# Side-chain swaps in a minibinder for a phosphotransferase component

The target is a putative phosphotransferase system enzyme IICB component from Pseudomonadota. Its site centres on a β-strand, with loops and short helical stretches nearby.

Target sequence: MTENIIGLHASLFDDDSGAPITHFVIAQYTIRTLNSPGSQAVLQGYVSQSAFQAGKRPLTSRVIDVPLVPPGGDVVQWLYELTPTVEGTDLYGSVPVTASV

Starting 77-residue minibinder: HPSRADVFQFEIRFHFFKRSATARVSARDGVRAVLRNVTDDEDGFRFRFEFELEDEDGNRAPLVLLFDARDGLPRFQ

Predicted complex (target, then binder):
């Protein structure tokens, strides 16, 4: 059985609507070696995992800068593993959500 | 020991749900890189970026950047 990270669980609230934002997924990433080597993930936030799976629209997004170039392997998994550790972000301390593959 | 990676810098952006990617390459002073073609596989996770390098004298050379969004860092061919 192989576990795969499919999102991050957080406990945020949308400022405009007051709705909970609990499930974040990586929608985009950037890898660069120019100037300031590093990686960037753009995560979209949903009310819930069920809302995401049902094709609902995200409520918000977060941009997470990681001052590391990926070591190789699955870049998305690596970003999910590191994003909870990036201090000063709203996703610091978020919990990986896994699924069996 | 120096390699091609020591001479060329890159930036790659991958859009996970759209299955698309863009890339830029930066070379040494006096050399420009222009993206000429992008080929992807049918799954939209493997990309081949074909650049043309041009120096100040107008000499041209190819440069290929290979990227597999599920299998590691980009590599110069």
């Amino acid at each position: 059985m192989t576990e795969n990270i499919i999102g991050l669980h957080a406990s945020l609230f949308d400022d405009d609507s007051g709705a909970p934002i609990t499930h974040f997924v990586i929608a985009q990433y950037t890898i660069r070696t120019l100037n300031s080597p590093g990686s960037q993930a753009v995560l979209q936030g949903y009310v819930s995992q069920s809302a995401f799976q049902a094709g609902k629209r995200p409520l918000t997004s977060r941009v997470i800068d990681v001052p590391l170039v990926p070591p190789g392997g699955d870049v998305v998994q690596w970003l999910y593993e590191l994003t909870p550790t990036v201090e000063g972000t709203d996703l610091y301390g978020s919990v990986p959500v896994t699924a069996s593959v | 020991h120096p390699s091609r990676a020591d001479v060329f810098q890159f930036e790659i952006r991958f859009h996970f749900f759209k299955r698309s990617a863009t890339a830029r390459v930066s070379a040494r002073d006096g050399v420009r890189a222009v993206l000429r073609n992008v080929t992807d596989d049918e799954d939209g996770f493997r990309f081949r970026f074909e650049f043309e390098l041009e120096d100040e004298d107008g000499n041209r050379a190819p440069l290929v950047l290979l990227f597999d969004a599920r299998d590691g860092l980009p590599r110069f061919q």

The binder's first strand pairs with target Ala27 to Thr33 through backbone hydrogen bonds, while a later binder loop lies near target Tyr29 and Gly73. All structures and binding outcomes here are computed predictions, not laboratory measurements.

Each trial alters the template, meaning the best design so far, and is compared with it. Target residues are labelled as such; all others are the binder's.

## Trial 1

Q: First-strand Ile12 pairs with target Ile31, and loop residue Phe16 contacts target Ala27 and Val76. Second-strand Arg24 and loop residue Arg70 only graze the target. True or false: Ile12→Arg, Phe16→Leu, Arg24→Ile and Arg70→Met together strengthen predicted binding.

A: False; predicted binding gets much weaker. No reliable bound arrangement emerges, so contacts cannot show which swap is responsible.

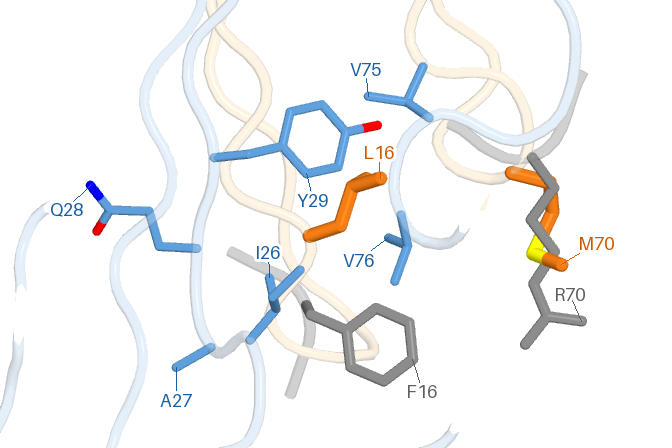
Phe16→Leu and Arg70→Met overlaid on the template's pose, with old side chains gray, new ones orange and target residues, including Ala27 and Val76, blue. The close-ups each come from a single predicted structure, whose polar contacts are dashed; the description keeps to bonds found in a majority of the models.

## Trial 2

Q: Loop residue Asp71 brushes target Gly73. What happens to binding with Asp71→Thr?

A: Predicted binding improves greatly, and this becomes the template. Thr71 rests against target Gly72, whose exposed backbone may suit threonine's compact, partly nonpolar shape. Elsewhere, Phe8 gains a backbone bond with target Asn35 and Phe10 reaches target Leu34, while Gln9 loses its contacts.

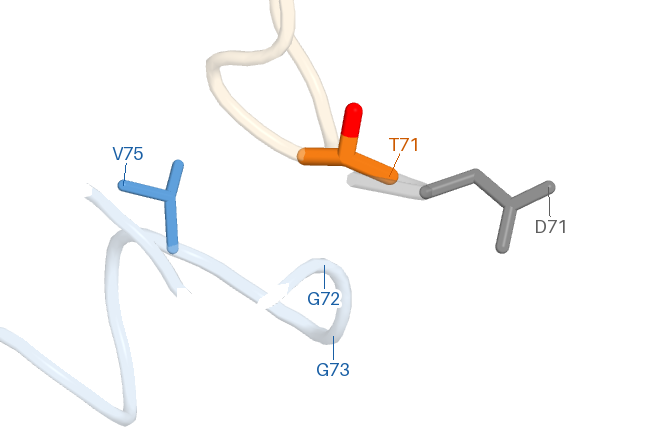
Asp71→Thr beside target Gly72, Gly73 and Val75.

## Trial 3

Q: In the first strand, Glu11 lies against target Thr30 and Arg32, and His15 hydrogen-bonds to target Gln28. Sixth-strand Gly72 and Pro74 make only glancing contact. In what direction, if any, would Glu11→Trp, His15→Tyr, Gly72→Thr and Pro74→Gln move binding?

A: Sharply downward, in the prediction. The binder cannot be placed with confidence. Added bulk or altered backbone preferences could contribute, but the swaps cannot be separated.

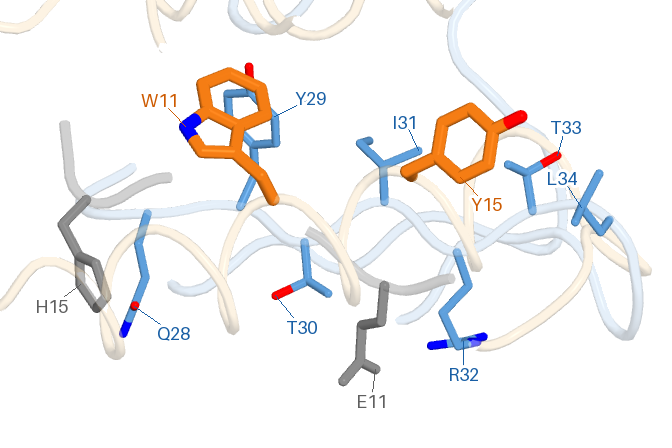
Glu11→Trp and His15→Tyr overlaid on the template's pose, near target Gln28, Thr30 and Arg32.

## Trial 4

Q: The backbone of loop residue Ala69 hydrogen-bonds to target Tyr29. True or false: Ala69→Gln strengthens predicted binding.

A: False; predicted binding is far weaker. Gln69 bonds with target Tyr29 and the backbone of target Val75, but the binder shifts, separating Phe8 from target Asn35 and Phe10 from target Leu34. Making room for the longer side chain seems to cost contacts elsewhere.

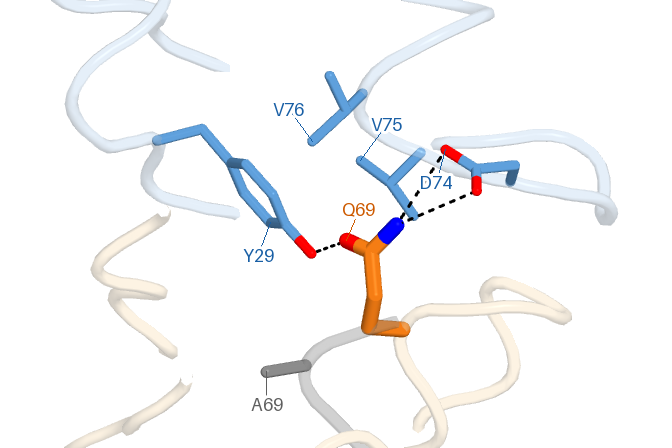
Ala69→Gln among target Tyr29, Asp74, Val75 and Val76.

## Trial 5

Q: The template retains Ala69 and its bond to target Tyr29. What happens to binding with Ala69→Val?

A: Modelled binding gets much weaker, leaving no dependable picture of the complex. Valine is nonpolar and glutamine polar, so size is the likelier shared problem.

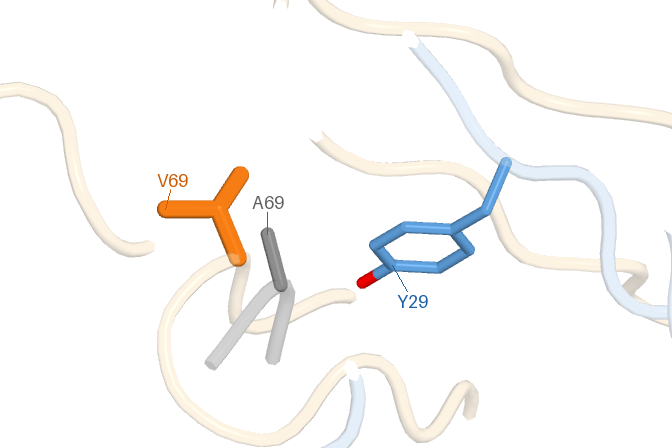
Ala69→Val overlaid on the template's pose, beside target Tyr29.

## Trial 6

Q: Along the first strand, Phe8 touches target Asn35, Phe10 target Thr33 and Leu34, and Phe14 target Tyr29, while His15 hydrogen-bonds to target Gln28. Which way, if any, would Phe8→Thr, Phe10→Val, Phe14→Tyr and His15→Asn move binding?

A: Upward, by prediction, and all four enter the template. Thr8 and Val10 keep the backbone pairing without the aromatic packing, Tyr14 stays against target Tyr29, and Asn15 rests on target Gln28. Val7, Gln9 and Phe16 also gain contacts. Threonine and valine favor strands and may steady the pairing, though no single swap can be credited.

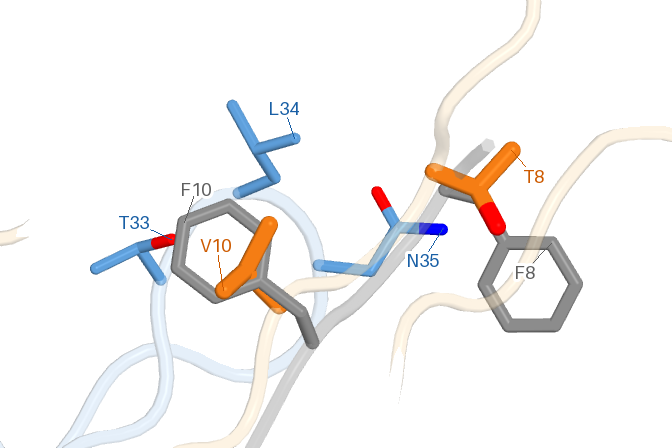
Phe10→Val and Phe8→Thr along target Thr33, Leu34 and Asn35.

## Trial 7

Q: In this template too, the Ala69 backbone bonds to target Tyr29. True or false: Ala69→Leu strengthens predicted binding.

A: False; predicted binding weakens. Leu69 takes over Arg70's backbone bond with target Val75, and Arg70 and Thr71 now pair with target Asp74 and Gly73. Tyr14 loses its packing against target Tyr29, as does Thr71 against target Gly72. Extra bulk apparently displaces the loop.

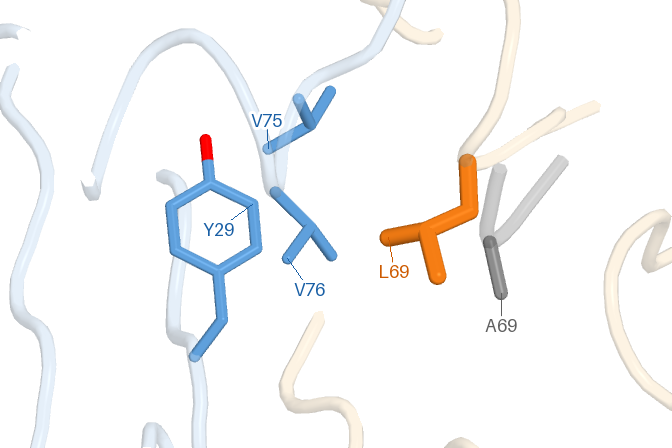
Ala69→Leu near target Tyr29, Val75 and Val76.

## Trial 8

Q: Second-strand Ser26 has no lasting contact with the target. What happens to binding with Ser26→Thr?

A: Nothing really; computed binding is roughly unchanged, and Ser26 stays. Thr26 also makes no consistent contact, which probably explains the indifference.

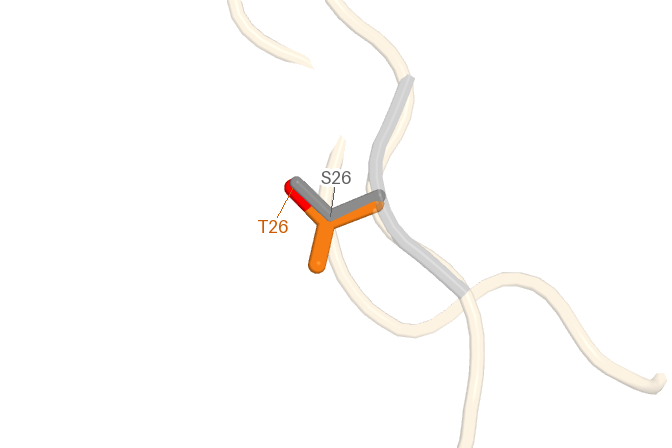
Ser26→Thr, with no target residue close enough to draw.

## Trial 9

Q: Gln9 bonds to the backbone of target Asn35, Tyr14 and fifth-strand Phe67 lean on target Tyr29, and loop residue Phe45 lacks a regular target partner. In what direction, if any, would Gln9→Lys, Tyr14→Trp, Phe45→Asp and Phe67→Tyr move binding?

A: Downward, as modelled. Trp14 reaches target Val76 and Tyr67 hydrogen-bonds to target Tyr29, but Lys9 loses the bond to target Asn35, and residues 69 to 71 lose their former contacts. The rearranged loop may outweigh the gains; which swap causes it is unclear.

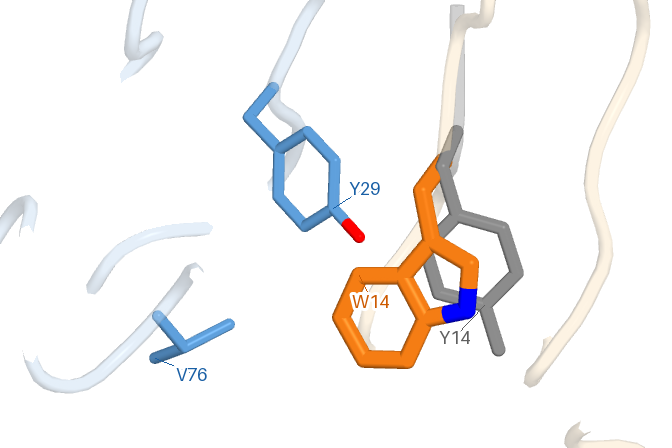
Tyr14→Trp beside target Tyr29 and Val76.

## Trial 10

Q: Asn15 rests against target Gln28. True or false: Asn15→Asp strengthens predicted binding.

A: False; predicted binding is essentially unchanged, so Asn15 remains. Asp15 adds a hydrogen bond to target Gln28, perhaps merely replacing one with water.

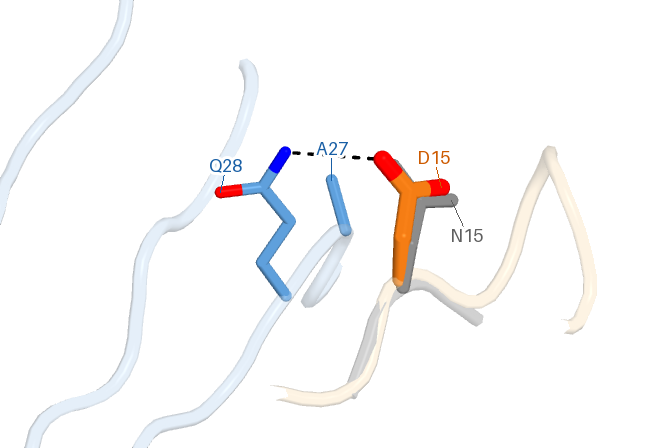
Asn15→Asp near target Ala27 and Gln28.

## Trial 11

Q: Ile12 pairs backbone to backbone with target Ile31. What happens to binding with Ile12→Leu?

A: It is expected to stay about the same, and Ile12 is kept. Leu12 preserves the bond, and two equally sized hydrophobic side chains plausibly serve alike here.

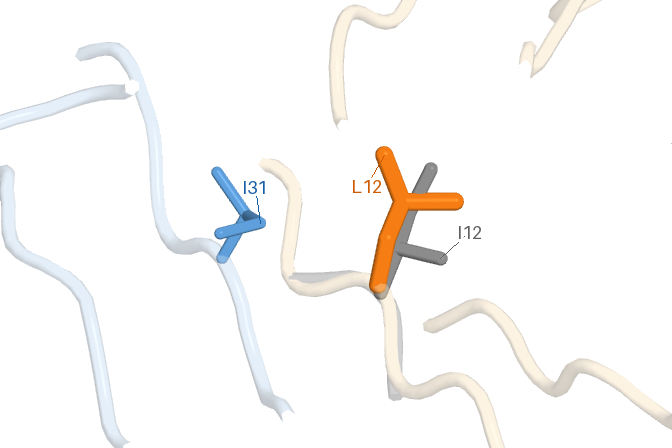
Ile12→Leu beside target Ile31.

## Trial 12

Q: Val10 shares a backbone bond with target Thr33. Which way, if any, would Val10→Tyr move binding?

A: Predicted binding moves downward. Tyr10 keeps the bond and lies against target Thr33 and Leu34, but Pro74 loses its own contact with target Thr33. The ring may crowd out the proline.

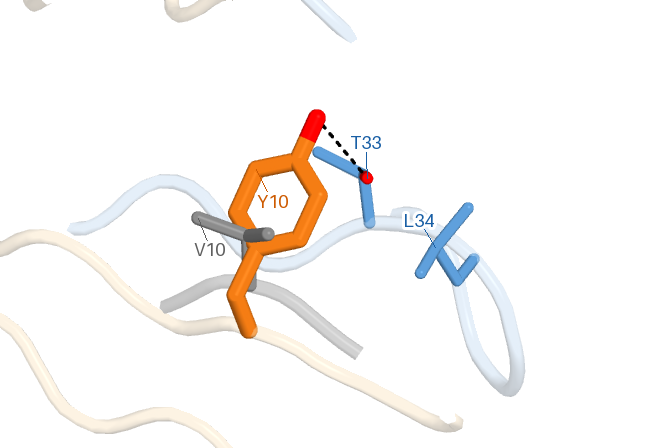
Val10→Tyr beside target Thr33 and Leu34.

## Trial 13

Q: Arg4, in the binder's opening loop, makes no persistent target contact. True or false: Arg4→Glu strengthens predicted binding.

A: False; predicted binding hardly changes, and the template stands. Asn15 gains a hydrogen bond to target Gln28, but Glu4 finds no partner, so the charge reversal probably matters little.

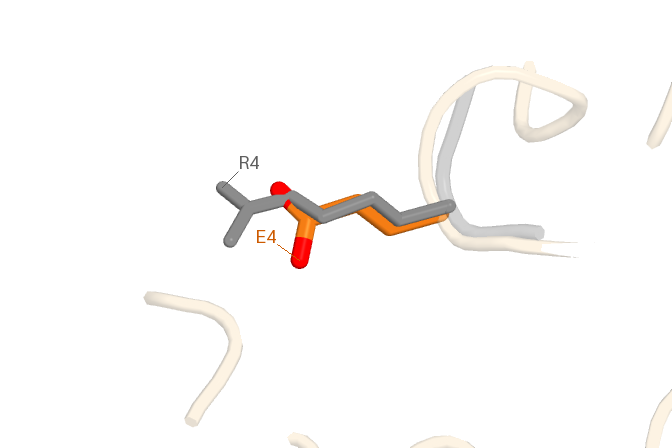
Arg4→Glu, with no target residue within drawing range.

## Trial 14

Q: Gln9 hydrogen-bonds to target Asn35 and first-strand Arg13 to target Thr30, while Tyr14 and Phe67 touch target Tyr29. What happens to binding with Gln9→Ile, Arg13→Glu, Tyr14→Arg and Phe67→Leu?

A: Computed binding gets much weaker. Ile9 and Glu13 switch to target Thr33 and Gln28, respectively. Arg14 still meets target Tyr29, but Leu67 does not, and Ala69 loses its bond there. Val7 and Thr8 lose contacts too. Thinner aromatic packing and a frayed strand end may both contribute.

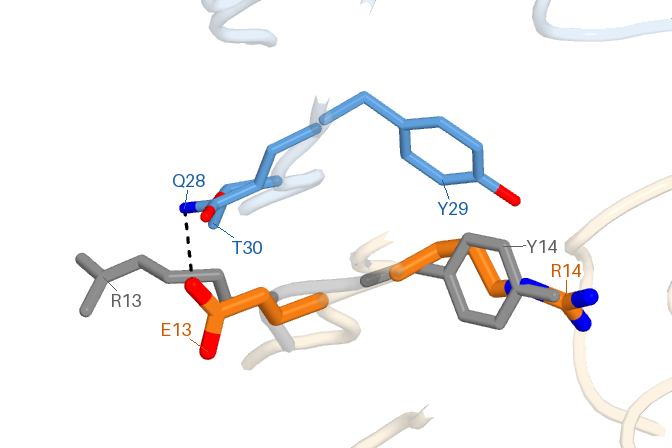
Tyr14→Arg and Arg13→Glu along target Gln28, Tyr29 and Thr30.

## Trial 15

Q: Glu11 touches target Thr30 and Arg32, Ile12 and Tyr14 pair with target Ile31 and Tyr29, and loop residue Phe17 covers target Ala27. In what direction, if any, would Glu11→Asp, Ile12→Met, Tyr14→Asp and Phe17→Tyr move binding?

A: Steeply downward, by prediction, with no trustworthy placement of the binder. Aspartate suits strands poorly, so adding two might undermine the pairing, but no contacts are available to check this.

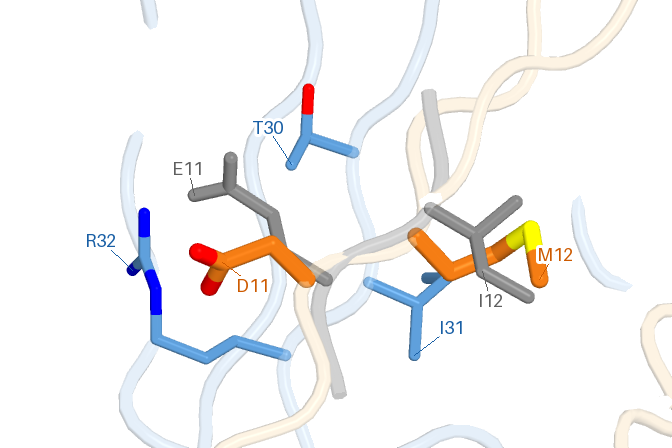
Glu11→Asp and Ile12→Met overlaid on the template's pose, along target Thr30, Ile31 and Arg32.

## Trial 16

Q: Phe17 sits against target Ala27. True or false: Phe17→Tyr alone strengthens predicted binding.

A: False; modelled binding is essentially unchanged, and Phe17 stays. Tyr17 only skims target Ala27, suggesting that this contact matters little and that Trial 15's decline involves the other swaps.

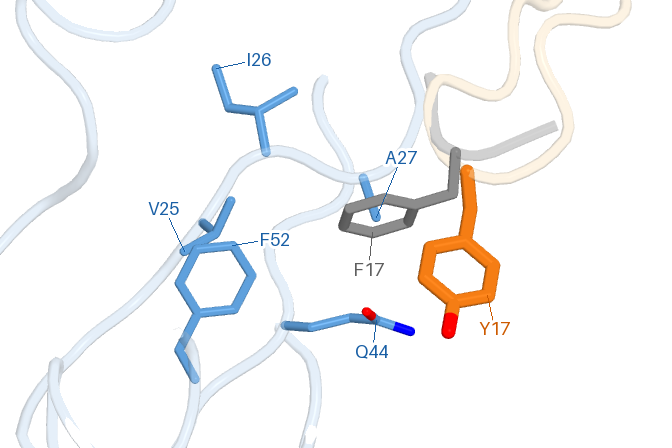
Phe17→Tyr near target Val25, Ala27, Gln44 and Phe52.

## Trial 17

Q: Thr71 rests on target Gly72. What happens to binding with Thr71→Asn?

A: It is predicted to weaken. Asn71 just brushes target Gly73, as aspartate does. Arg70 loses its backbone bond with target Val75, and Pro74 leaves target Thr33. Since asparagine is neutral, threonine's advantage likely involves shape, beyond simply lacking a charge.

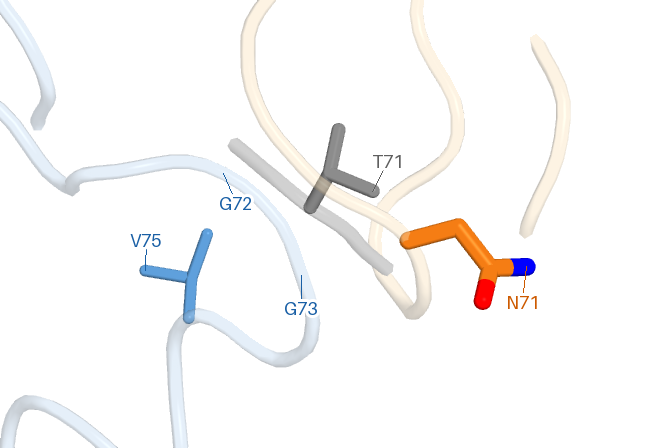
Thr71→Asn beside target Gly72, Gly73 and Val75.

## Trial 18

Q: Phe16, just past the first strand, touches target Ala27 and pairs with its backbone. Which way, if any, would Phe16→Leu alone move binding?

A: Upward, as computed, making this the template. Leu16 keeps those contacts and also nestles against target Ile26, Gln28, Tyr29 and Val76. A smaller, branched side chain seems to fit this patch better than a flat ring. The same swap appears in Trial 1, where its companions or the earlier template may mask the benefit.

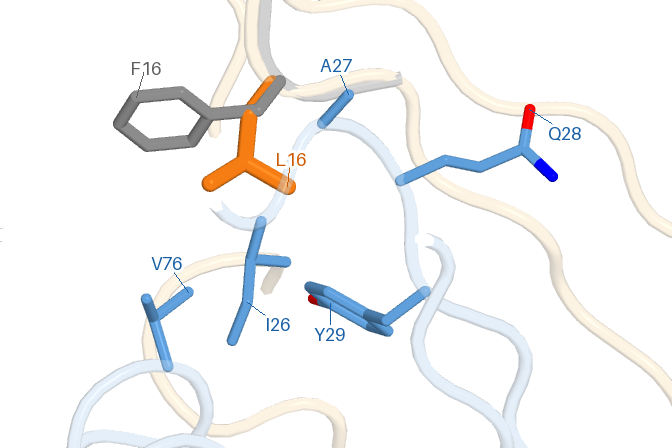
Phe16→Leu among target Ile26, Ala27, Gln28, Tyr29 and Val76.

## What this target wants

The best design, from Trial 18, carries Phe8→Thr, Phe10→Val, Phe14→Tyr, His15→Asn, Phe16→Leu and Asp71→Thr. It is predicted to bind far better than the start.

Its sequence: HPSRADVTQVEIRYNLFKRSATARVSARDGVRAVLRNVTDDEDGFRFRFEFELEDEDGNRAPLVLLFDARTGLPRFQ

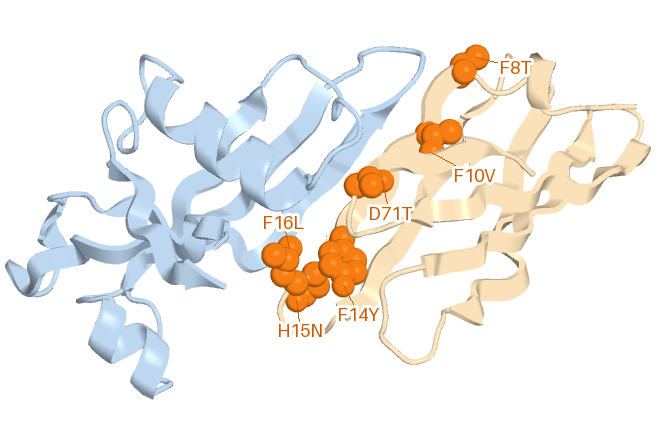
The final complex, with the target pale blue, the binder pale orange and side chains that differ from the start as orange spheres.

The predictions favor continuous backbone pairing, joining binder positions 8, 10, 12, 14 and 16 to target Asn35, Thr33, Ile31, Tyr29 and Ala27. They prefer compact valine over tyrosine at 10, accept isoleucine or leucine at 12, and prefer leucine over phenylalanine at 16. The best design also has threonine at 8 and aromatic rings at 14 and 67 against target Tyr29, though these positions are never tested alone.

In the later loop, the predictions favor small alanine at 69 and threonine at 71, with the Arg70 backbone bonded to target Val75. The single swaps at 4, 15, 17 and 26 make little computed difference. The predictions argue against larger residues at 69, aspartate or asparagine at 71, and bulk that gains a local contact while dislodging others.